# Side-chain swaps in a nanobody against excinuclease ABC subunit C

The target is excinuclease ABC subunit C from Bacteroidota, possibly a single domain of it.

Target sequence: MFSTYIIYSQTADKYYVGSSSNPEDRLKKHRNKNKGFTNQASDWEFVFQKSFEDKSHALSYEREIKSWKSRKKIEKLIVESAKISG

Starting nanobody, numbered sequentially along the chain: QVQLQESGGGLVQAGGSLRLSCAASGSISNITLLTWYRQAPGKQREWVATMINERFSLYASSVEGRFTLSRDNAKNTVYLQMNSLKPEDTAVYYCNLLQNFRDYWGQGTQVTVSS

In silico complex, binder last:
């Protein structure tokens, strides 16, 4: 199982989109200010996850979300996921 | 690890206002994704509003313009200000917090709007 996930940092006021077989471990690494985009902050919080049976589908979905280049579309995706979960 | 407590419900006449609170305690990181739902008797639970961050909130069309989310980070509390209440707003209101891939729910608070 692979998941596409979105995290948000209040300190940076930014979203990050990634994929992983273990999103919880990835979140811990993001909070430890590793290299790359997420080293801007340590207060990353999980706000979205979608699981897939294989890695290629998760990576495709990640690329689709990144291709939007739109914070508002990301925020709408997150809220739509919350509606379905409720 | 995380506990949510709703408060502020009650009986109010149509046209009135209430402010609901959702206070988070326990092993809290920053409140980032908090959602209000409501459930009237005999109906499915429905989404009311979601706050992602201090500047982005989204509302169900039935409450947009009347309900407003806000937060107090020092108290780990999110507020739902409900104005111009209608009898159709009568429901038990629940808050939900998504944190570390887990959903946390409060017990609910009753809102009753009389005509």
């Amino acid at each position: 199982m692979f998941s596409t996930y979105i995290i948000y940092s209040q300190t940076a006021d930014k979203y990050y989109v990634g994929s992983s077989s273990n999103p919880e471990d990835r979140l811990k690494k993001h909070r430890n200010k590793n290299k790359g985009f997420t080293n801007q902050a340590s207060d990353w919080e999980f706000v979205f996850q979608k699981s897939f049976e294989d890695k290629s589908h998760a990576l495709s979905y990640e690329r689709e979300i990144k291709s939007w280049k739109s914070r508002k579309k990301i925020e709408k995706l997150i809220v739509e996921s919350a509606k379905i979960s409720g | 690890q995380v506990q949510l407590q709703e408060s502020g419900g009650g009986l109010v006449q149509a046209g009135g206002s209430l402010r609901l609170s959702c206070a988070a305690s326990g092993s809290i990181s920053n409140i980032t994704l908090l959602t209000w739902y409501r459930q009237a008797p005999g109906k499915q639970r429905e989404w009311v509003a979601t706050m992602i961050n201090e500047r982005f909130s989204l509302y169900a069309s039935s409450v947009e313009g009347r309900f407003t989310l806000s937060r107090d980070n020092a108290k780990n509390t999110v507020y739902l200000q409900m104005n111009s209440l209608k009898p159709e707003d009568t429901a038990v209101y629940y808050c939900n917090l998504l944190q570390n891939f887990r959903d946390y729910w409060g017990q609910g608070t009753q809102v009753t709007v009389s005509s």

Every structure and change in binding described here is a prediction, not a measurement.

## Thr32Ser

This CDR1 swap is predicted to be severely damaging. In the parent, the best design so far, Thr32 rests against target Tyr8 and Glu45. Serine keeps the hydroxyl but lacks the methyl group, and the variant cannot be placed reliably on the target. The methyl probably provides needed packing.

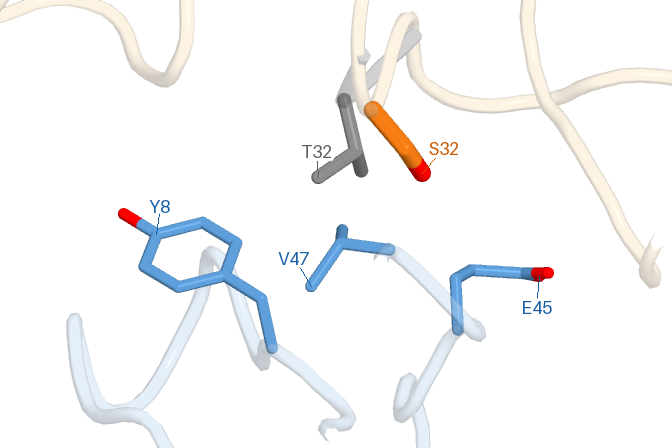
Thr32Ser beside target Tyr8, Glu45 and Val47, with the old side chain gray, the new orange and target residues blue. Only one of the repeated predictions is pictured each time, with dashes for its possible hydrogen bonds; the text goes by what most predictions agree on, which may be fewer bonds.

## Leu58Phe

The swap is predicted to be tolerated, with no real gain, so the parent stays. Leu58 in CDR2 touches target Val79, and phenylalanine reaches Glu75 as well. Possibly offsetting this, binder Ile52 loses contact with target Tyr15, and binder Asn53 its hydrogen bond to Glu75.

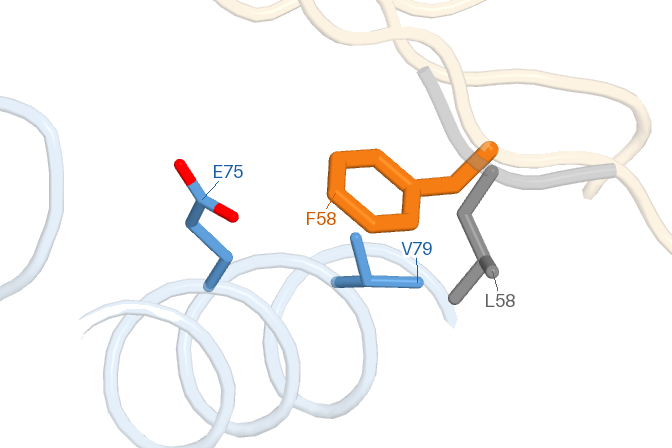
Leu58Phe with target Glu75 and Val79.

## Phe56Asn

This variant comes out far behind in the prediction. The CDR2 phenylalanine lies against target Glu75, on a helix, whereas asparagine yields no trustworthy binding arrangement. A small amide apparently cannot replace the ring's broad surface.

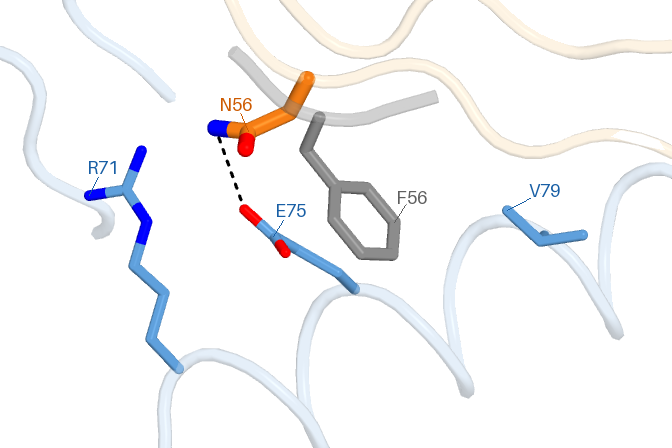
Phe56Asn with target Arg71, Glu75 and Val79.

## Asn100Lys

Lysine at this CDR3 position is predicted to be damaging. Asn100 hydrogen-bonds to target Arg31, while the variant's placement is uncertain. A long, positive side chain may be a poor substitute for a compact amide beside an arginine.

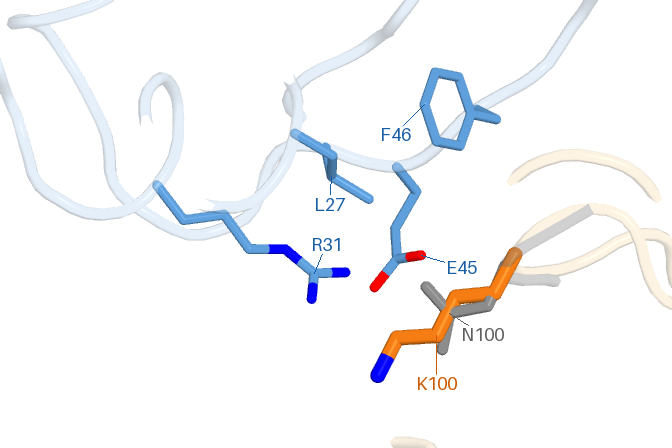
Asn100Lys with target Leu27, Arg31, Glu45 and Phe46.

## Leu33Ala

The prediction puts alanine far behind. Leu33 in CDR1 spans target Val47, on a strand, and Ile78, on a helix. No dependable model of the complex emerges with alanine, which is probably too short to cover this hydrophobic patch.

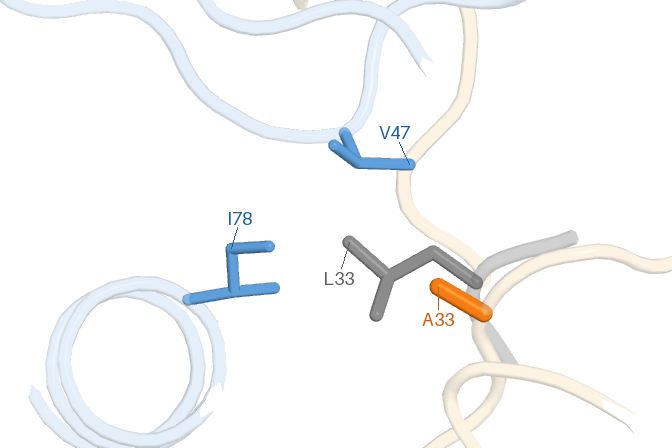
Leu33Ala with target Val47 and Ile78.

## Phe101Leu

This variant comes out ahead in the prediction and becomes the parent. Phe101 in CDR3 contacts target Pro23, Glu24 and Phe46. Leucine keeps Phe46 and trades the other two for Gln49, suggesting that a smaller hydrophobe settles better along the strand. The gain comes although binder Thr32 leaves target Glu45, and binder Asn53 and Asn100 lose their hydrogen bonds to Glu75 and Arg31, respectively.

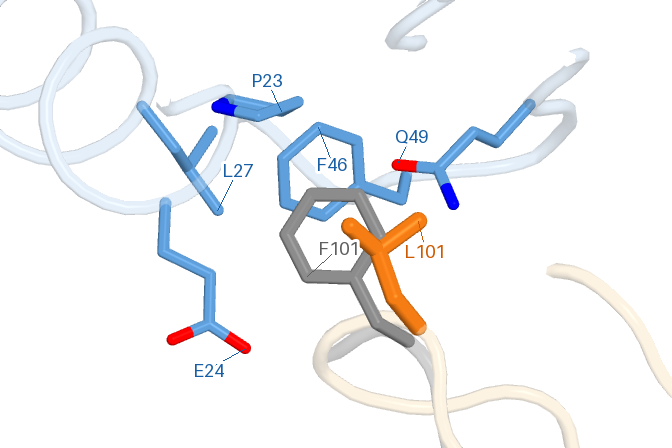
Phe101Leu with target Pro23, Glu24, Leu27, Phe46 and Gln49.

## Asn53Gln

Lengthening this CDR2 amide by one methylene is predicted to be very damaging. Asn53 sits against target Tyr8 and hydrogen-bonds to Tyr15, but glutamine retains only the Tyr8 contact. Binder Leu33 and Ile52 also lose touch with target Val47 and Tyr15, respectively. The site seems to need an amide at asparagine's reach.

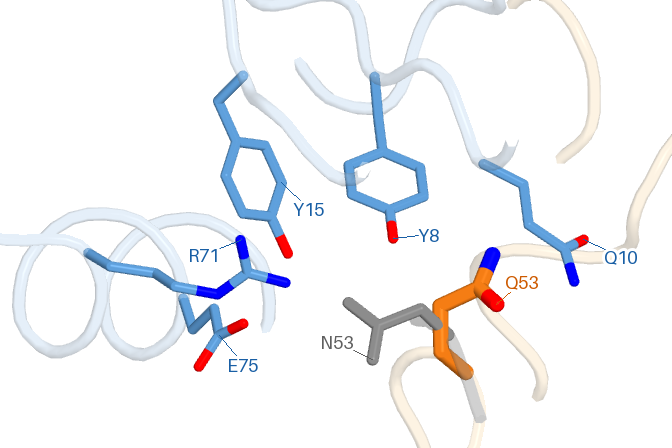
Asn53Gln with target Tyr8, Gln10, Tyr15, Arg71 and Glu75.

## Phe56Ile

Isoleucine comes out behind in the prediction. It meets target Glu75 as the ring does, but binder Thr32 loses contact with target Val47, and binder Asn53 its hydrogen bond to Tyr15. Hydrophobicity alone seems insufficient at this position.

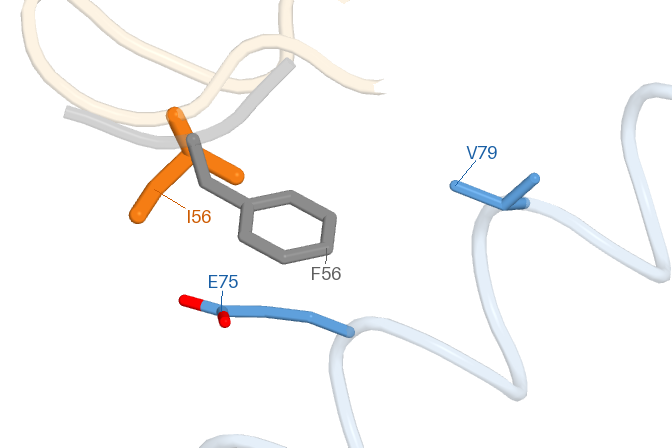
Phe56Ile with target Glu75 and Val79.

## Ile31Gln

In the prediction, this CDR1 variant falls far behind. Ile31 only grazes target Gln10, whereas glutamine hydrogen-bonds to the Tyr8 backbone and lies against Tyr8 and Glu45. The nanobody shifts, and binder Asn30 and Asn53 gain hydrogen bonds to target Gln10 and Glu75. However, binder Thr32 leaves target Tyr8 and Val47, and binder Leu33 also leaves Val47. The new polar contacts apparently cannot repay that lost packing.

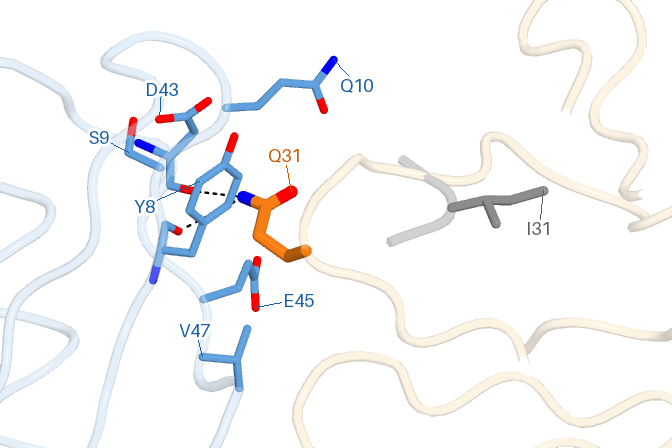
Ile31Gln with target Tyr8, Ser9, Gln10, Asp43, Glu45 and Val47, the old binder laid onto the new pose.

## Asn53Tyr

Tyrosine is predicted to be damaging here. It keeps asparagine's contact with target Tyr8 and adds Gln10 but, like glutamine, forfeits the Tyr15 hydrogen bond. Although CDR3 gains contacts, binder Ser29, Thr32 and Ile52 lose theirs with target Glu45, Tyr8 and Tyr15, respectively, and binder Arg55 nears the like-charged target Arg71. Again, a larger residue seems to disturb a close fit.

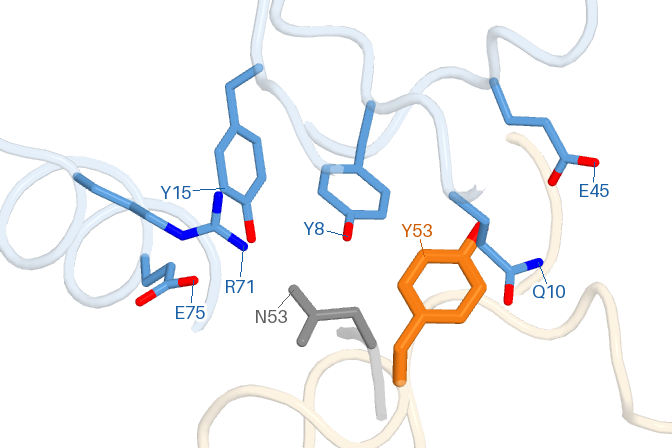
Asn53Tyr with target Tyr8, Gln10, Tyr15, Glu45, Arg71 and Glu75.

## Asn30Arg

The parent stays ahead of this CDR1 variant in the prediction. Asn30 only brushes target Gln10, Asp43 and Glu45, while arginine leans on Gln10 and forms a salt bridge with Asp43. These contacts do not explain the setback, though exposed salt bridges often repay little of the cost of shedding water.

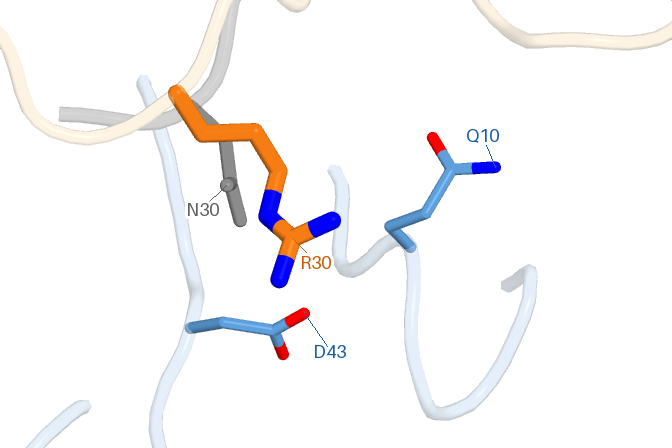
Asn30Arg with target Gln10 and Asp43.

## Phe56Asp

This swap is predicted to be damaging. Aspartate forms a salt bridge with target Arg71, but also puts negative charge against Glu75, where the neutral ring lay. Binder Leu58 and Asn100 gain contacts, while binder Thr32, Tyr37 and Ile52 each lose one. Repulsion may contribute, but neutral replacements also fall behind, pointing to loss of the ring as the shared cause.

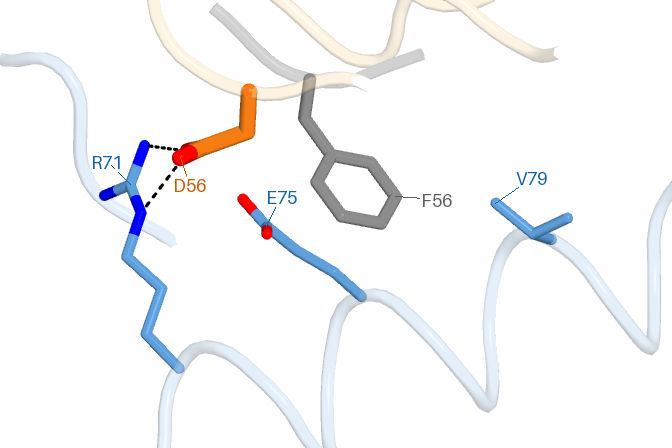
Phe56Asp with target Arg71, Glu75 and Val79.

## Phe56Val

Valine comes out behind in the prediction. Like phenylalanine, it touches target Glu75, so the contacts offer no clear explanation. The outcome fits a preference for a large, flat side chain.

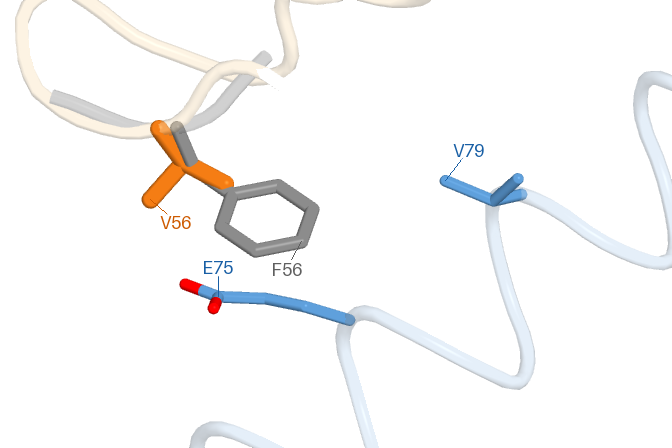
Phe56Val with target Glu75 and Val79.

## Ile52Leu

This CDR2 swap is predicted to be strongly advantageous and is carried forward as the new parent. Both isomers nestle among target Tyr15, Glu75, Ile78 and Val79. With leucine, binder Asn53 regains its hydrogen bond to Glu75, and binder Asn30 and Leu98 pick up target Gln10 and Ala82. Binder Thr32 leaves target Val47, and framework Tyr37 loses its links to target Ala82 and Gly86. Since position 52 keeps the same partners, the benefit probably lies in shape, with leucine branching one carbon farther from the backbone.

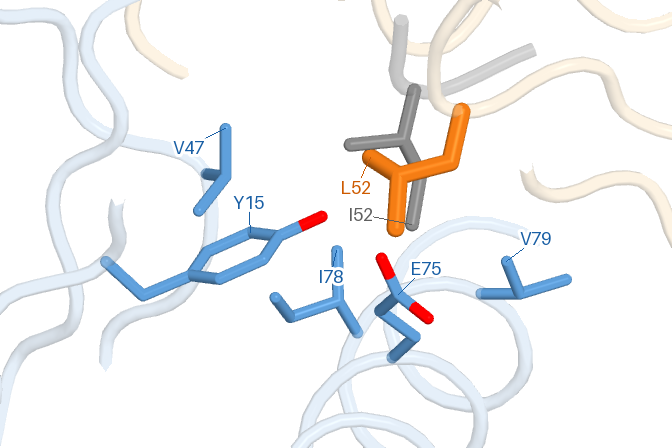
Ile52Leu with target Tyr15, Val47, Glu75, Ile78 and Val79.

## Asn100Gly

Glycine comes out far behind in the prediction. In this parent, Asn100 rests on target Glu45 and hydrogen-bonds to the Phe46 backbone. Glycine scarcely reaches either, and neighboring binder Leu101 loses target Phe48. Together with the lysine variant, this suggests that a compact amide helps hold CDR3 in place.

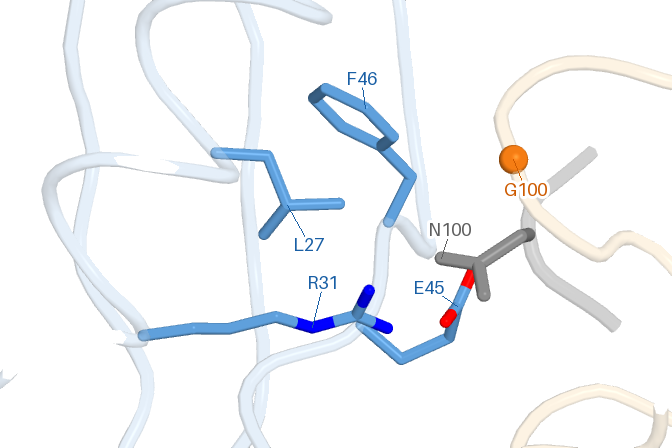
Asn100Gly with target Leu27, Arg31, Glu45 and Phe46.

## Leu98Phe

The larger CDR3 residue is predicted to be damaging, and the parent stays. Leu98 contacts target Ala82, whereas phenylalanine lies against Phe46 and Val47. Binder Thr32 regains Val47, and binder Tyr37 hydrogen-bonds to the target backbone at Ala82 and Gly86. But binder Asn30, Leu52 and Asn100 lose target Gln10, Val79 and Glu45, respectively, so the ring may unsettle all three loops.

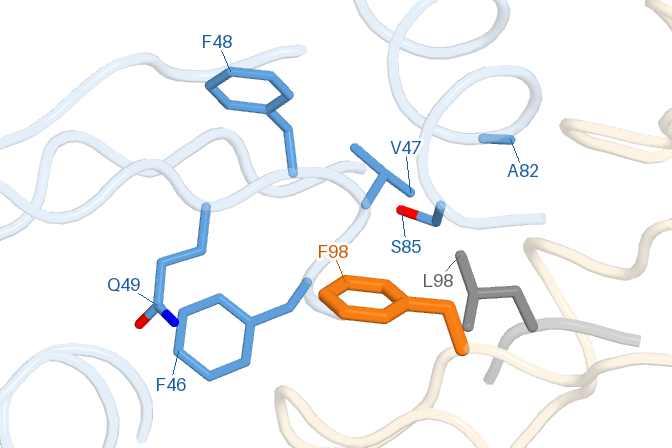
Leu98Phe with target Phe46, Val47, Phe48, Gln49, Ala82 and Ser85.

## The final design

The best design carries Ile52Leu and Phe101Leu. It comes out far ahead of the start in the prediction, with a confidently modelled interface.

Final sequence: QVQLQESGGGLVQAGGSLRLSCAASGSISNITLLTWYRQAPGKQREWVATMLNERFSLYASSVEGRFTLSRDNAKNTVYLQMNSLKPEDTAVYYCNLLQNLRDYWGQGTQVTVSS

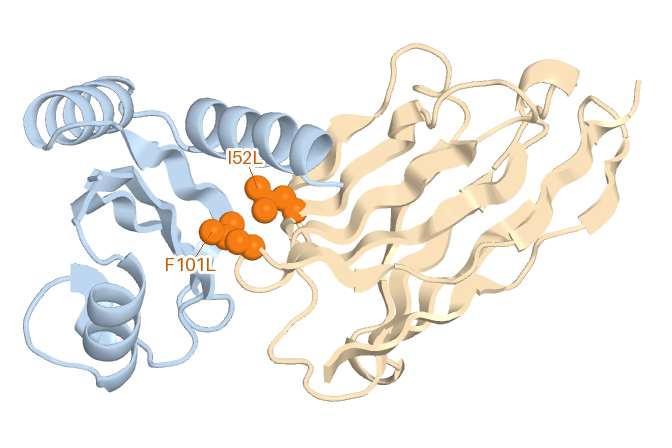
The whole final complex, with the target pale blue, the binder pale orange and the changed side chains as orange spheres.

## What the target wants from a binder

The predictions favor closely fitted hydrophobic side chains across the target's strands and adjoining helix. Binder Leu52 sits among target Tyr15, Glu75, Ile78 and Val79, while binder Leu33 covers Val47, Ile78 and Ala82. Leucine is also preferred to phenylalanine at binder positions 98, against target Ala82, and 101, along Phe46 to Gln49. Binder position 56 favors its aromatic ring over target Glu75, Lys76 and Val79, while position 58 accepts leucine or phenylalanine.

Among polar residues, the predictions favor short ones: binder Thr32 against target Tyr8, binder Asn53 bonding to Tyr15 and Glu75, and binder Asn100 bonding to the Phe46 backbone. Binder Ser29 hydrogen-bonds to target Glu45 and binder Arg55 pairs with Asp13, though neither position is tested.

The predictions argue against trimming binder positions 32, 33, 56 or 100, enlarging 53 or 98, placing glutamine at 31, or adding charge at 30, 56 or 100. On this surface, a new salt bridge or hydrogen bond appears to be worth less than a well-matched shape.